The target is RNA pyrophosphohydrolase from Burkholderiaceae.

Target sequence: MKERATVLCVRDNRILLVARLRSRWALPGGRIRRGEAPHEAALRELEEETTLTATELTYLFQFSGFNTQHYAFFAEVVHQSIAQPSNEIARCKWFAPVKIGTLSTSVPTREIVELFFQHVAAVELGGLRRMSEQVVDVAP

Starting nanobody, numbered sequentially along its chain: QLQLVESGGGLVQAGGSMRLSCAASRNLDSFVVGWHRQAPGKQRELVAKILAGTTHYADSVKGRFTISRDNTKNTVYLQMNSLKVEDTAVYYCAALRLASLRLYWGQGTQVTVSS

Here is the predicted structure of the unmutated complex.
Amino acid sequence: MKERATVLCVRDNRILLVARLRSRWALPGGRIRRGEAPHEAALRELEEETTLTATELTYLFQFSGFNTQHYAFFAEVVHQSIAQPSNEIARCKWFAPVKIGTLSTSVPTREIVELFFQHVAAVELGGLRRMSEQVVDVAP
Amino acid sequence: QLQLVESGGGLVQAGGSMRLSCAASRNLDSFVVGWHRQAPGKQRELVAKILAGTTHYADSVKGRFTISRDNTKNTVYLQMNSLKVEDTAVYYCAALRLASLRLYWGQGTQVTVSS
Repeated sequence: MKERATVLCVRDNRILLVARLRSRWALPGGRIRRGEAPHEAALRELEEETTLTATELTYLFQFSGFNTQHYAFFAEVVHQSIAQPSNEIARCKWFAPVKIGTLSTSVPTREIVELFFQHVAAVELGGLRRMSEQVVDVAP
Repeated sequence: QLQLVESGGGLVQAGGSMRLSCAASRNLDSFVVGWHRQAPGKQRELVAKILAGTTHYADSVKGRFTISRDNTKNTVYLQMNSLKVEDTAVYYCAALRLASLRLYWGQGTQVTVSS
């Protein structure tokens, strides 16, 4: 089973997606290298694909796709930084969440975004449960 | 550090409207932001929350209250319409920083609905 790190960034009510030339939109991310921790892959892939550097990174959950395990992370980036397509990426764009459901996206991307907002929707502000301790189908 | 300052509370007649504001000391892009309220003798309860334009409301306020945000002003609003006496409470702004899971609270603003 392949392992991938996948990164969610939110800015100005939008989520960052990337696309290779003539490809579906996907969350930034890629294969975790041998001897690399999932969080290291998340930082590396974000920078390689978008030139963005995360100022903070938090593990969210795991998602099992077809023959692939995704480690999903939330990243903060410098407020004024500009995502620029880099490496194999031809496009970077920030999309409103409502629009993502209508985009041509990879299946893992659509499902990971849906899980992210379902998880956030279940979190009660005011100190009941921490986000990482909500009902999730992902092991620590 | 994040500071949250609520404003806009006061006295209003039942059936009236009021808009609360929560001014933040920094950008809230990576935060889940919400309003809670605490009525006399009751526990604090969630009223509404917002992340990236996605909103959620308590059943008791659906259709009457609207949460929104203006990222250019680092401000989150709660528009309250068709107010009822049972909406009387101290309203608190709260923000959860997703990248650290830290929770921040404002000091609260009183809303009093008279019949």

All structures and binding outcomes here are computed predictions, and none comes from an assay.

The first design makes two replacements in the binder, Val33Leu in CDR1 and Ala99Arg in CDR3. Val33 only grazes the target's Leu125, while Ala99 sits against target Glu56, Phe74 and Glu76 and hydrogen-bonds through its backbone to Thr58. This form is predicted to perform worse than its parent, the best design so far, and is set aside. No reliable binding position emerges. Arginine might seem suited to the nearby glutamates, but it may not fit where alanine does, and Leu33 could equally be responsible.

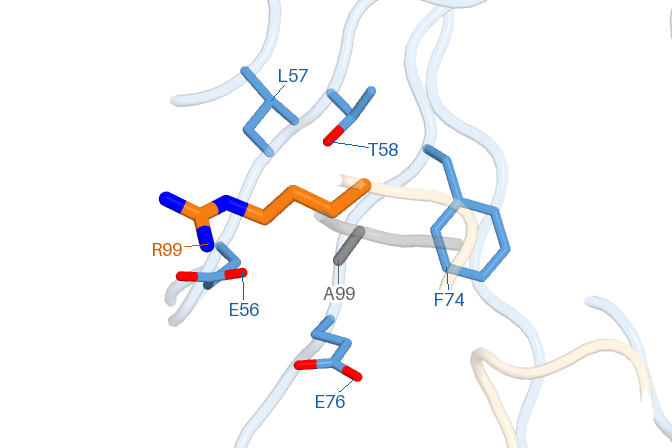
Ala99Arg is overlaid on the parent's pose near target Glu56, Thr58, Phe74 and Glu76, with the old side chain gray, the new one orange and target residues blue. Throughout, dashed lines are the polar contacts of just the one model drawn; the text follows the consensus of the predictions, so the two can differ.

Next, Ala52Gln in CDR2 accompanies Arg97Tyr in CDR3. Ala52 touches target Asn13, Pro97 and Phe117, and Arg97 forms a salt bridge with target Glu76. In the calculation, the pair appears to compromise binding and is discarded. The new contacts are uncertain, but tyrosine has no positive charge to offer Glu76, which is one plausible cost.

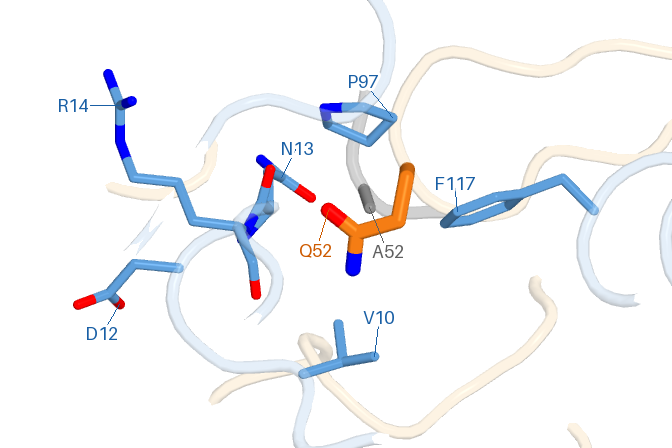
Ala52Gln is shown near target Asn13, Pro97 and Phe117.

Asp29Met in CDR1 comes with Ser100Phe in CDR3. Asp29 rests against target Arg11 and hydrogen-bonds to the backbone of target Asp12, despite their like charges. Ser100 just brushes target Glu56 and Thr58. The variant is dropped, as it is predicted to bind worse. It cannot be placed with confidence. Methionine would relieve the repulsion but give up the side-chain hydrogen bond, and phenylalanine may crowd CDR3.

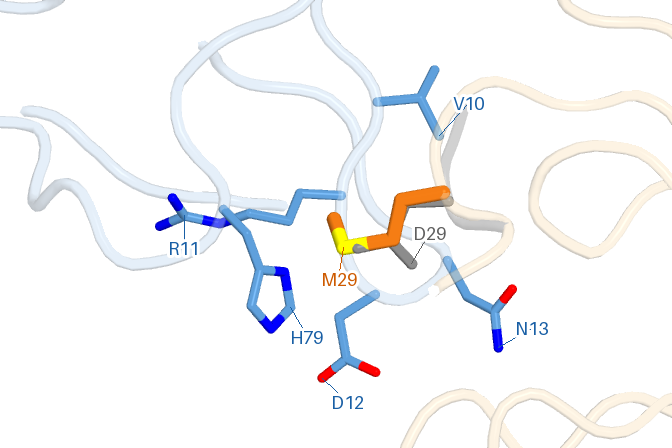
Asp29Met is overlaid on the parent's pose beside target Arg11 and Asp12.

Another design combines Ser30Asn in CDR1 with Leu51Phe in CDR2. Ser30 contacts target Phe74 and Glu76, and Leu51 lies on Phe116, Phe117 and Val120 of a target helix. If these replacements were made, binding would probably improve, so this becomes the parent. Asn30 keeps the same neighbors, while Phe51 holds the helix and also reaches target Val10. Elsewhere, binder Leu96 gains target Val123, and binder Arg26 loses its salt bridge to target Glu76. A larger aromatic side chain plausibly fills the hydrophobic patch better, although this design cannot separate the two replacements.

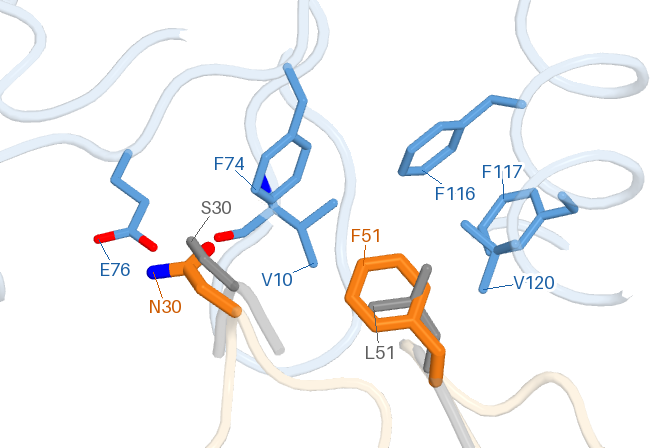
Leu51Phe and Ser30Asn are shown with target Val10, Phe74, Glu76, Phe116, Phe117 and Val120.

Ala52Leu is now paired with Leu103Thr in CDR3. In the parent, Ala52 touches target Phe117, and Leu103 touches target Leu125. Modeling suggests that the binder retains about the same affinity, and the parent stays. Leu52 adds target Val10, Asn13, Ile15 and Pro97, and Thr103 hydrogen-bonds to the Leu125 backbone. However, binder His36 loses its own bond to that backbone and binder Phe51 loses Val10, so gains and losses may cancel.

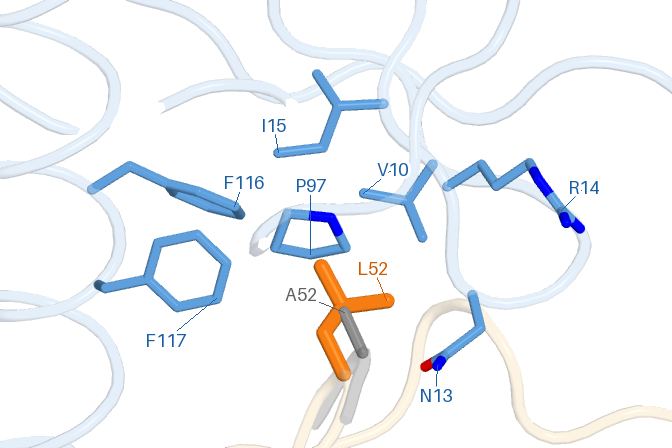
Ala52Leu is shown among target Val10, Asn13, Ile15, Pro97 and Phe117.

The next replacements are Phe51Ile and Leu103Phe. Phe51 spans target Val10, Phe116, Phe117 and Val120, while Leu103 lies against target Leu125. The model says the pair greatly weakens the interface, and neither is kept. The binder shifts, leaving Ile51 with only Phe117 and putting Phe103 against target Glu124 and Gly127. Binder Asp29 also loses its hydrogen bond. Isoleucine probably covers too little of the hydrophobic patch, though the added bulk at 103 may contribute.

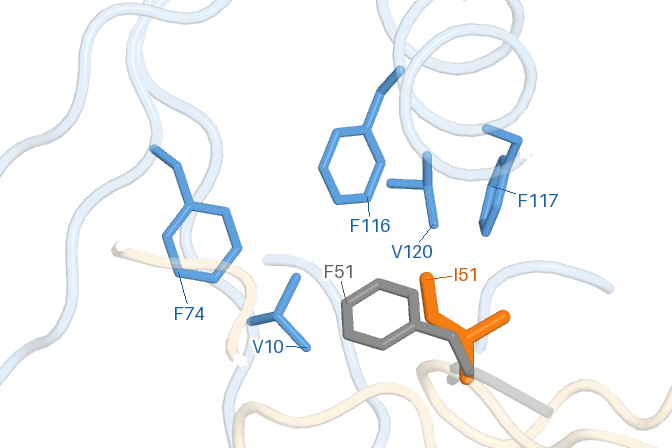
Phe51Ile is shown facing target Val10, Phe116, Phe117 and Val120.

Val32Trp in CDR1 is tried with Ser100Phe. Val32 contacts target Leu125, whereas Ser100 has no consistent partner. Against the target, this form is predicted to perform far worse than the parent and is abandoned. It has no dependable structure to inspect. Both replacements put a large ring where a small side chain was, so crowding is a reasonable guess.

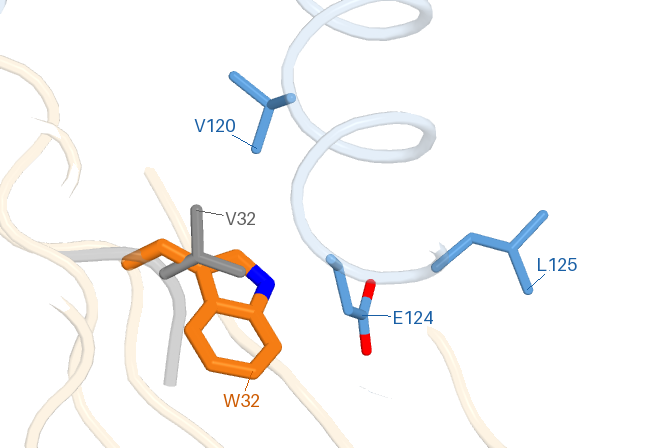
Val32Trp is shown near target Val120, Glu124 and Leu125.

Asn27Pro and Asp29Glu both alter CDR1. Asn27 touches target His79, and Asp29 meets the target loop at Arg11 and Asp12. The computed effect appears neutral, so the parent remains. Glu29 preserves the hydrogen bond to the Asp12 backbone, suggesting that either acidic side chain can serve. Pro27 lets go of His79, while binder Arg97 gains packing against target Glu76.

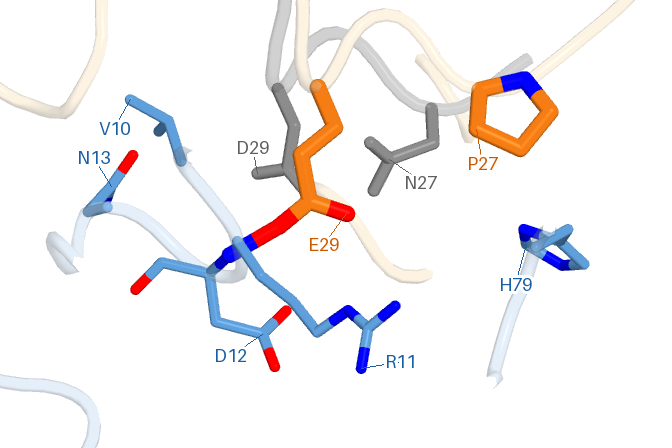
Asp29Glu and Asn27Pro are shown with target Arg11, Asp12 and His79.

In the same loop, Asp29Arg is combined with Asn30Val. Asp29 bonds to the backbone of target Asp12 beside Arg11, and Asn30 lies against target Phe74 and Glu76. This variant is dropped, with far worse predicted binding. Its placement is unresolved. Arginine could attract Asp12, but it cannot accept a hydrogen bond as aspartate does and may repel Arg11. Valine also removes a polar group beside Glu76.

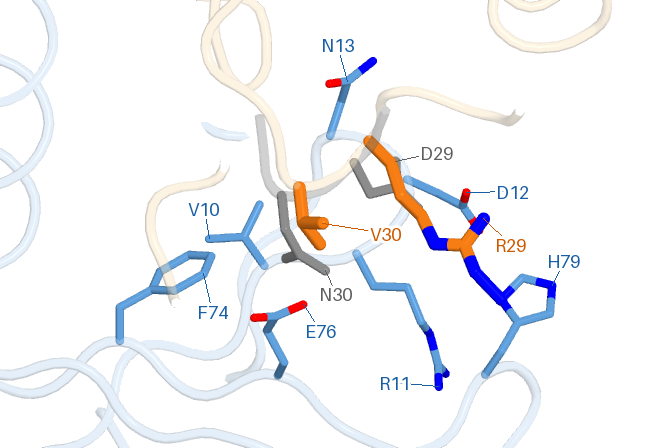
Asp29Arg and Asn30Val are shown with target Arg11, Asp12, Phe74 and Glu76.

Leu101Glu is a single replacement in CDR3, where the leucine contacts target Arg130 and Val135. If it were made, binding would probably improve, and it is carried forward. Glu101 forms a salt bridge and a backbone hydrogen bond with Arg130, and touches target Val123. The binder also shifts, so that its Lys49 pairs with target Glu124 while its Val32 and His36 leave target Leu125. Better charge pairing, both local and through the shift, is the likely benefit.

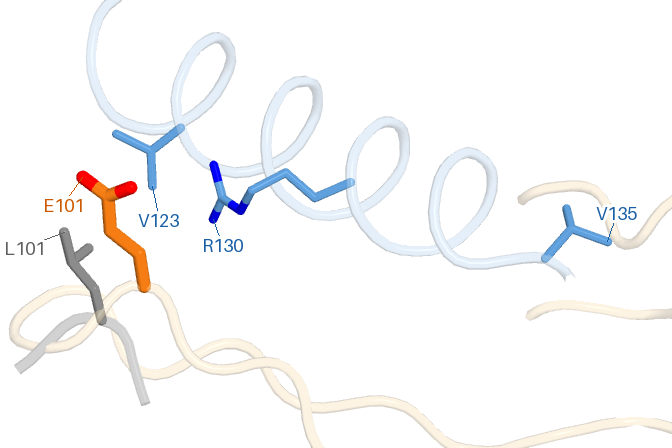
Leu101Glu is shown with target Val123, Arg130 and Val135.

Phe51Val also comes alone, replacing the ring that lies on target Phe116, Phe117 and Val120. Modeling suggests a large loss of affinity, so Phe51 stays. No convincing complex is found. Valine is hydrophobic too, which implies that this patch needs the reach or flat surface of a larger side chain. That reading also fits the earlier isoleucine design.

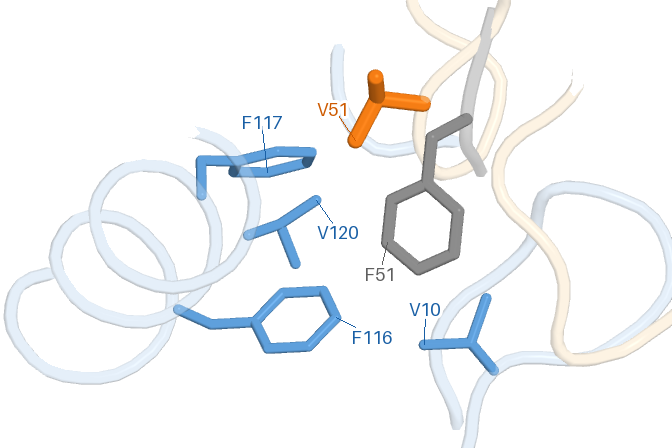
Phe51Val is shown beside target Val10, Phe116, Phe117 and Val120.

Ala52Leu returns, this time with Thr54Lys in CDR2. Ala52 touches target Val10 and Phe117, while Thr54 only skims target Pro97 and Phe117. The model says the pair strengthens the interface, making this the parent. Leu52 keeps alanine's partners and adds target Asn13, Arg14, Ile15 and Pro97, and Lys54 settles against Phe117. Binder Ala99 also regains its backbone bond to target Thr58. Fuller packing around Phe117, perhaps helped by lysine's long hydrocarbon stem, may explain the gain.

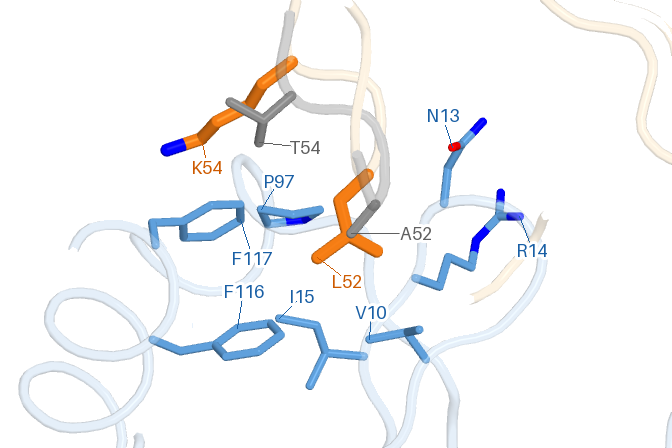
Ala52Leu and Thr54Lys are shown with target Val10, Asn13, Arg14, Ile15, Pro97 and Phe117.

Asn30Ser and Leu52Ala restore two starting residues. Asn30 contacts target Phe74 and Glu76, and Leu52 covers the target surface around Ile15 and Pro97. This form is predicted to perform on a par with the parent, which is retained. Ser30 keeps the same partners, while Ala52 reaches only target Val10 and Phe117. Leucine's extra contacts therefore seem dispensable. This hints that Phe51 and Lys54 matter more than the replacements they arrived with, though Lys54 is not tested alone.

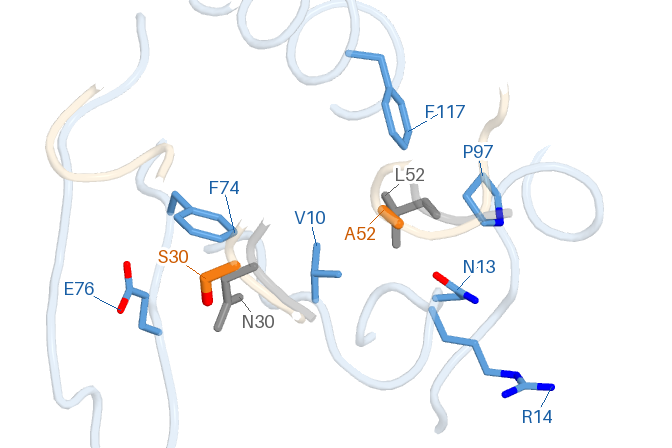
Leu52Ala and Asn30Ser are shown with target Val10, Phe74, Glu76, Pro97 and Phe117.

Asn27Ser changes only the CDR1 residue that leans on target His79. In the prediction, it appears to compromise binding and is not adopted. The shorter serine scarcely reaches His79. Yet the Pro27 design loses that contact with no net penalty, albeit alongside Glu29, so the contact alone does not explain this result.

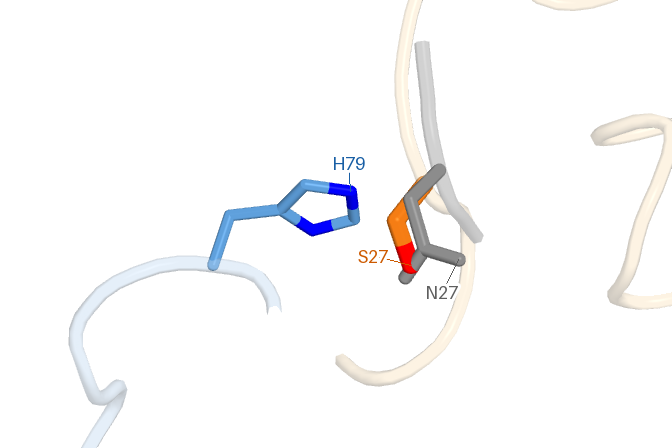
Asn27Ser is shown beside target His79.

Asn30Asp is paired with Val32Tyr. Asn30 adjoins target Phe74 and Glu76, and Val32 now touches target Glu124. The variant is dropped, since it is expected to bind far worse. Without a trustworthy structure, two explanations remain open: Asp30 may repel Glu76, and tyrosine may be too bulky at 32, as tryptophan may be.

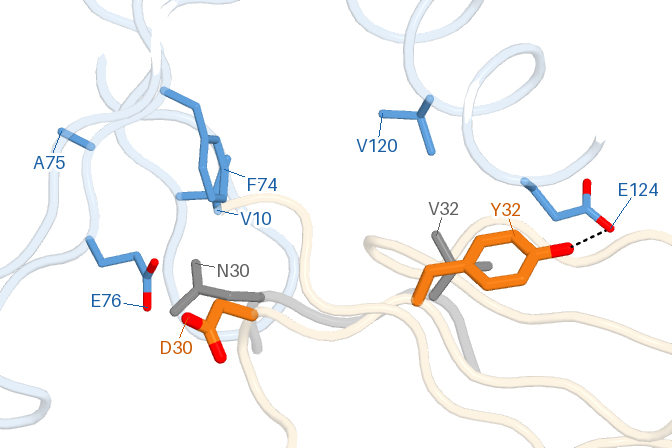
Asn30Asp and Val32Tyr are shown with target Phe74, Glu76, Val120 and Glu124.

Leu52Glu is combined with Leu103Phe. Leu52 nestles among target residues including Val10, Ile15, Pro97 and Phe117, while Leu103 lightly touches target Gly127, Leu128 and Met131. If these replacements were made, binding would probably be severely compromised, so the parent stands. The new contacts cannot be assigned. Burying a charge on a largely hydrophobic surface is usually costly, but Phe103 also appears in an earlier design with a large predicted loss and may share the blame.

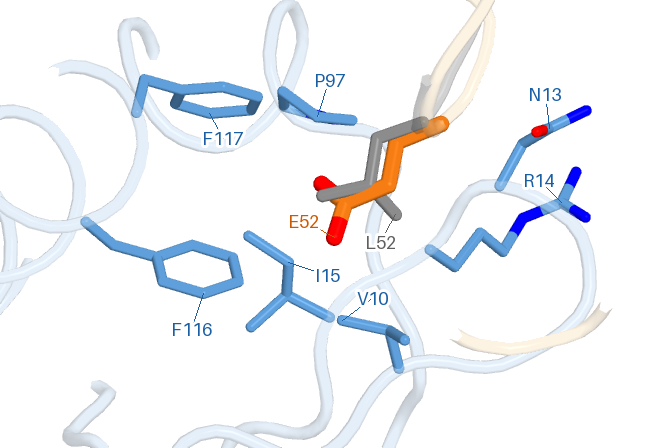
Leu52Glu is overlaid on the parent's pose near target Val10, Ile15, Pro97 and Phe117.

The best design overall carries Ser30Asn, Leu51Phe, Ala52Leu, Thr54Lys and Leu101Glu. It is predicted to bind far better than the starting nanobody, and its interface is modeled with confidence.

Final sequence: QLQLVESGGGLVQAGGSMRLSCAASRNLDNFVVGWHRQAPGKQRELVAKIFLGKTHYADSVKGRFTISRDNTKNTVYLQMNSLKVEDTAVYYCAALRLASERLYWGQGTQVTVSS

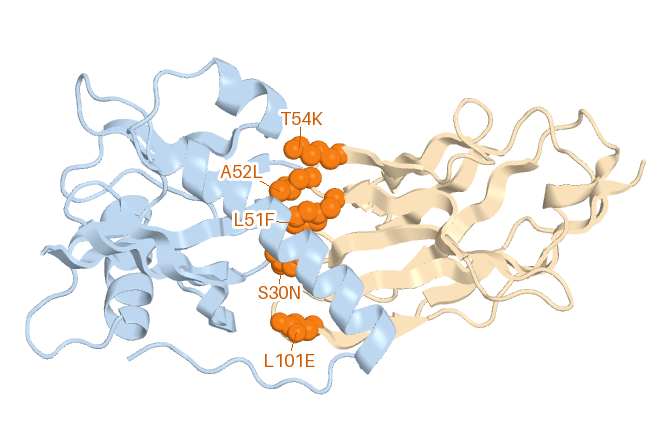
The final complex is shown with the target pale blue, the binder pale orange and the side chains that differ from the start as orange spheres.

For this target, the predictions most clearly favor phenylalanine at binder position 51, covering target Phe116, Phe117 and Val120, with binder Leu98 on the same patch. Nearby, they accept alanine or leucine at 52, and the best design has lysine at 54. They favor glutamate at 101, although its salt bridge to target Arg130 is not evident in the final complex. Around the hydrophobic center, binder Lys49 and Arg97 pair with target Glu124 and Glu76, respectively. In CDR1, the predictions favor an acidic residue at 29, asparagine or serine at 30, and asparagine over serine at 27.

The clearest thing to avoid is a small, branched side chain at 51. With less certainty, because these replacements come in pairs, the predictions also disfavor large rings at 32, 100 and 103, glutamine or glutamate at 52, aspartate or valine at 30, added bulk at 33 or 99, and loss of the positive charge at 97.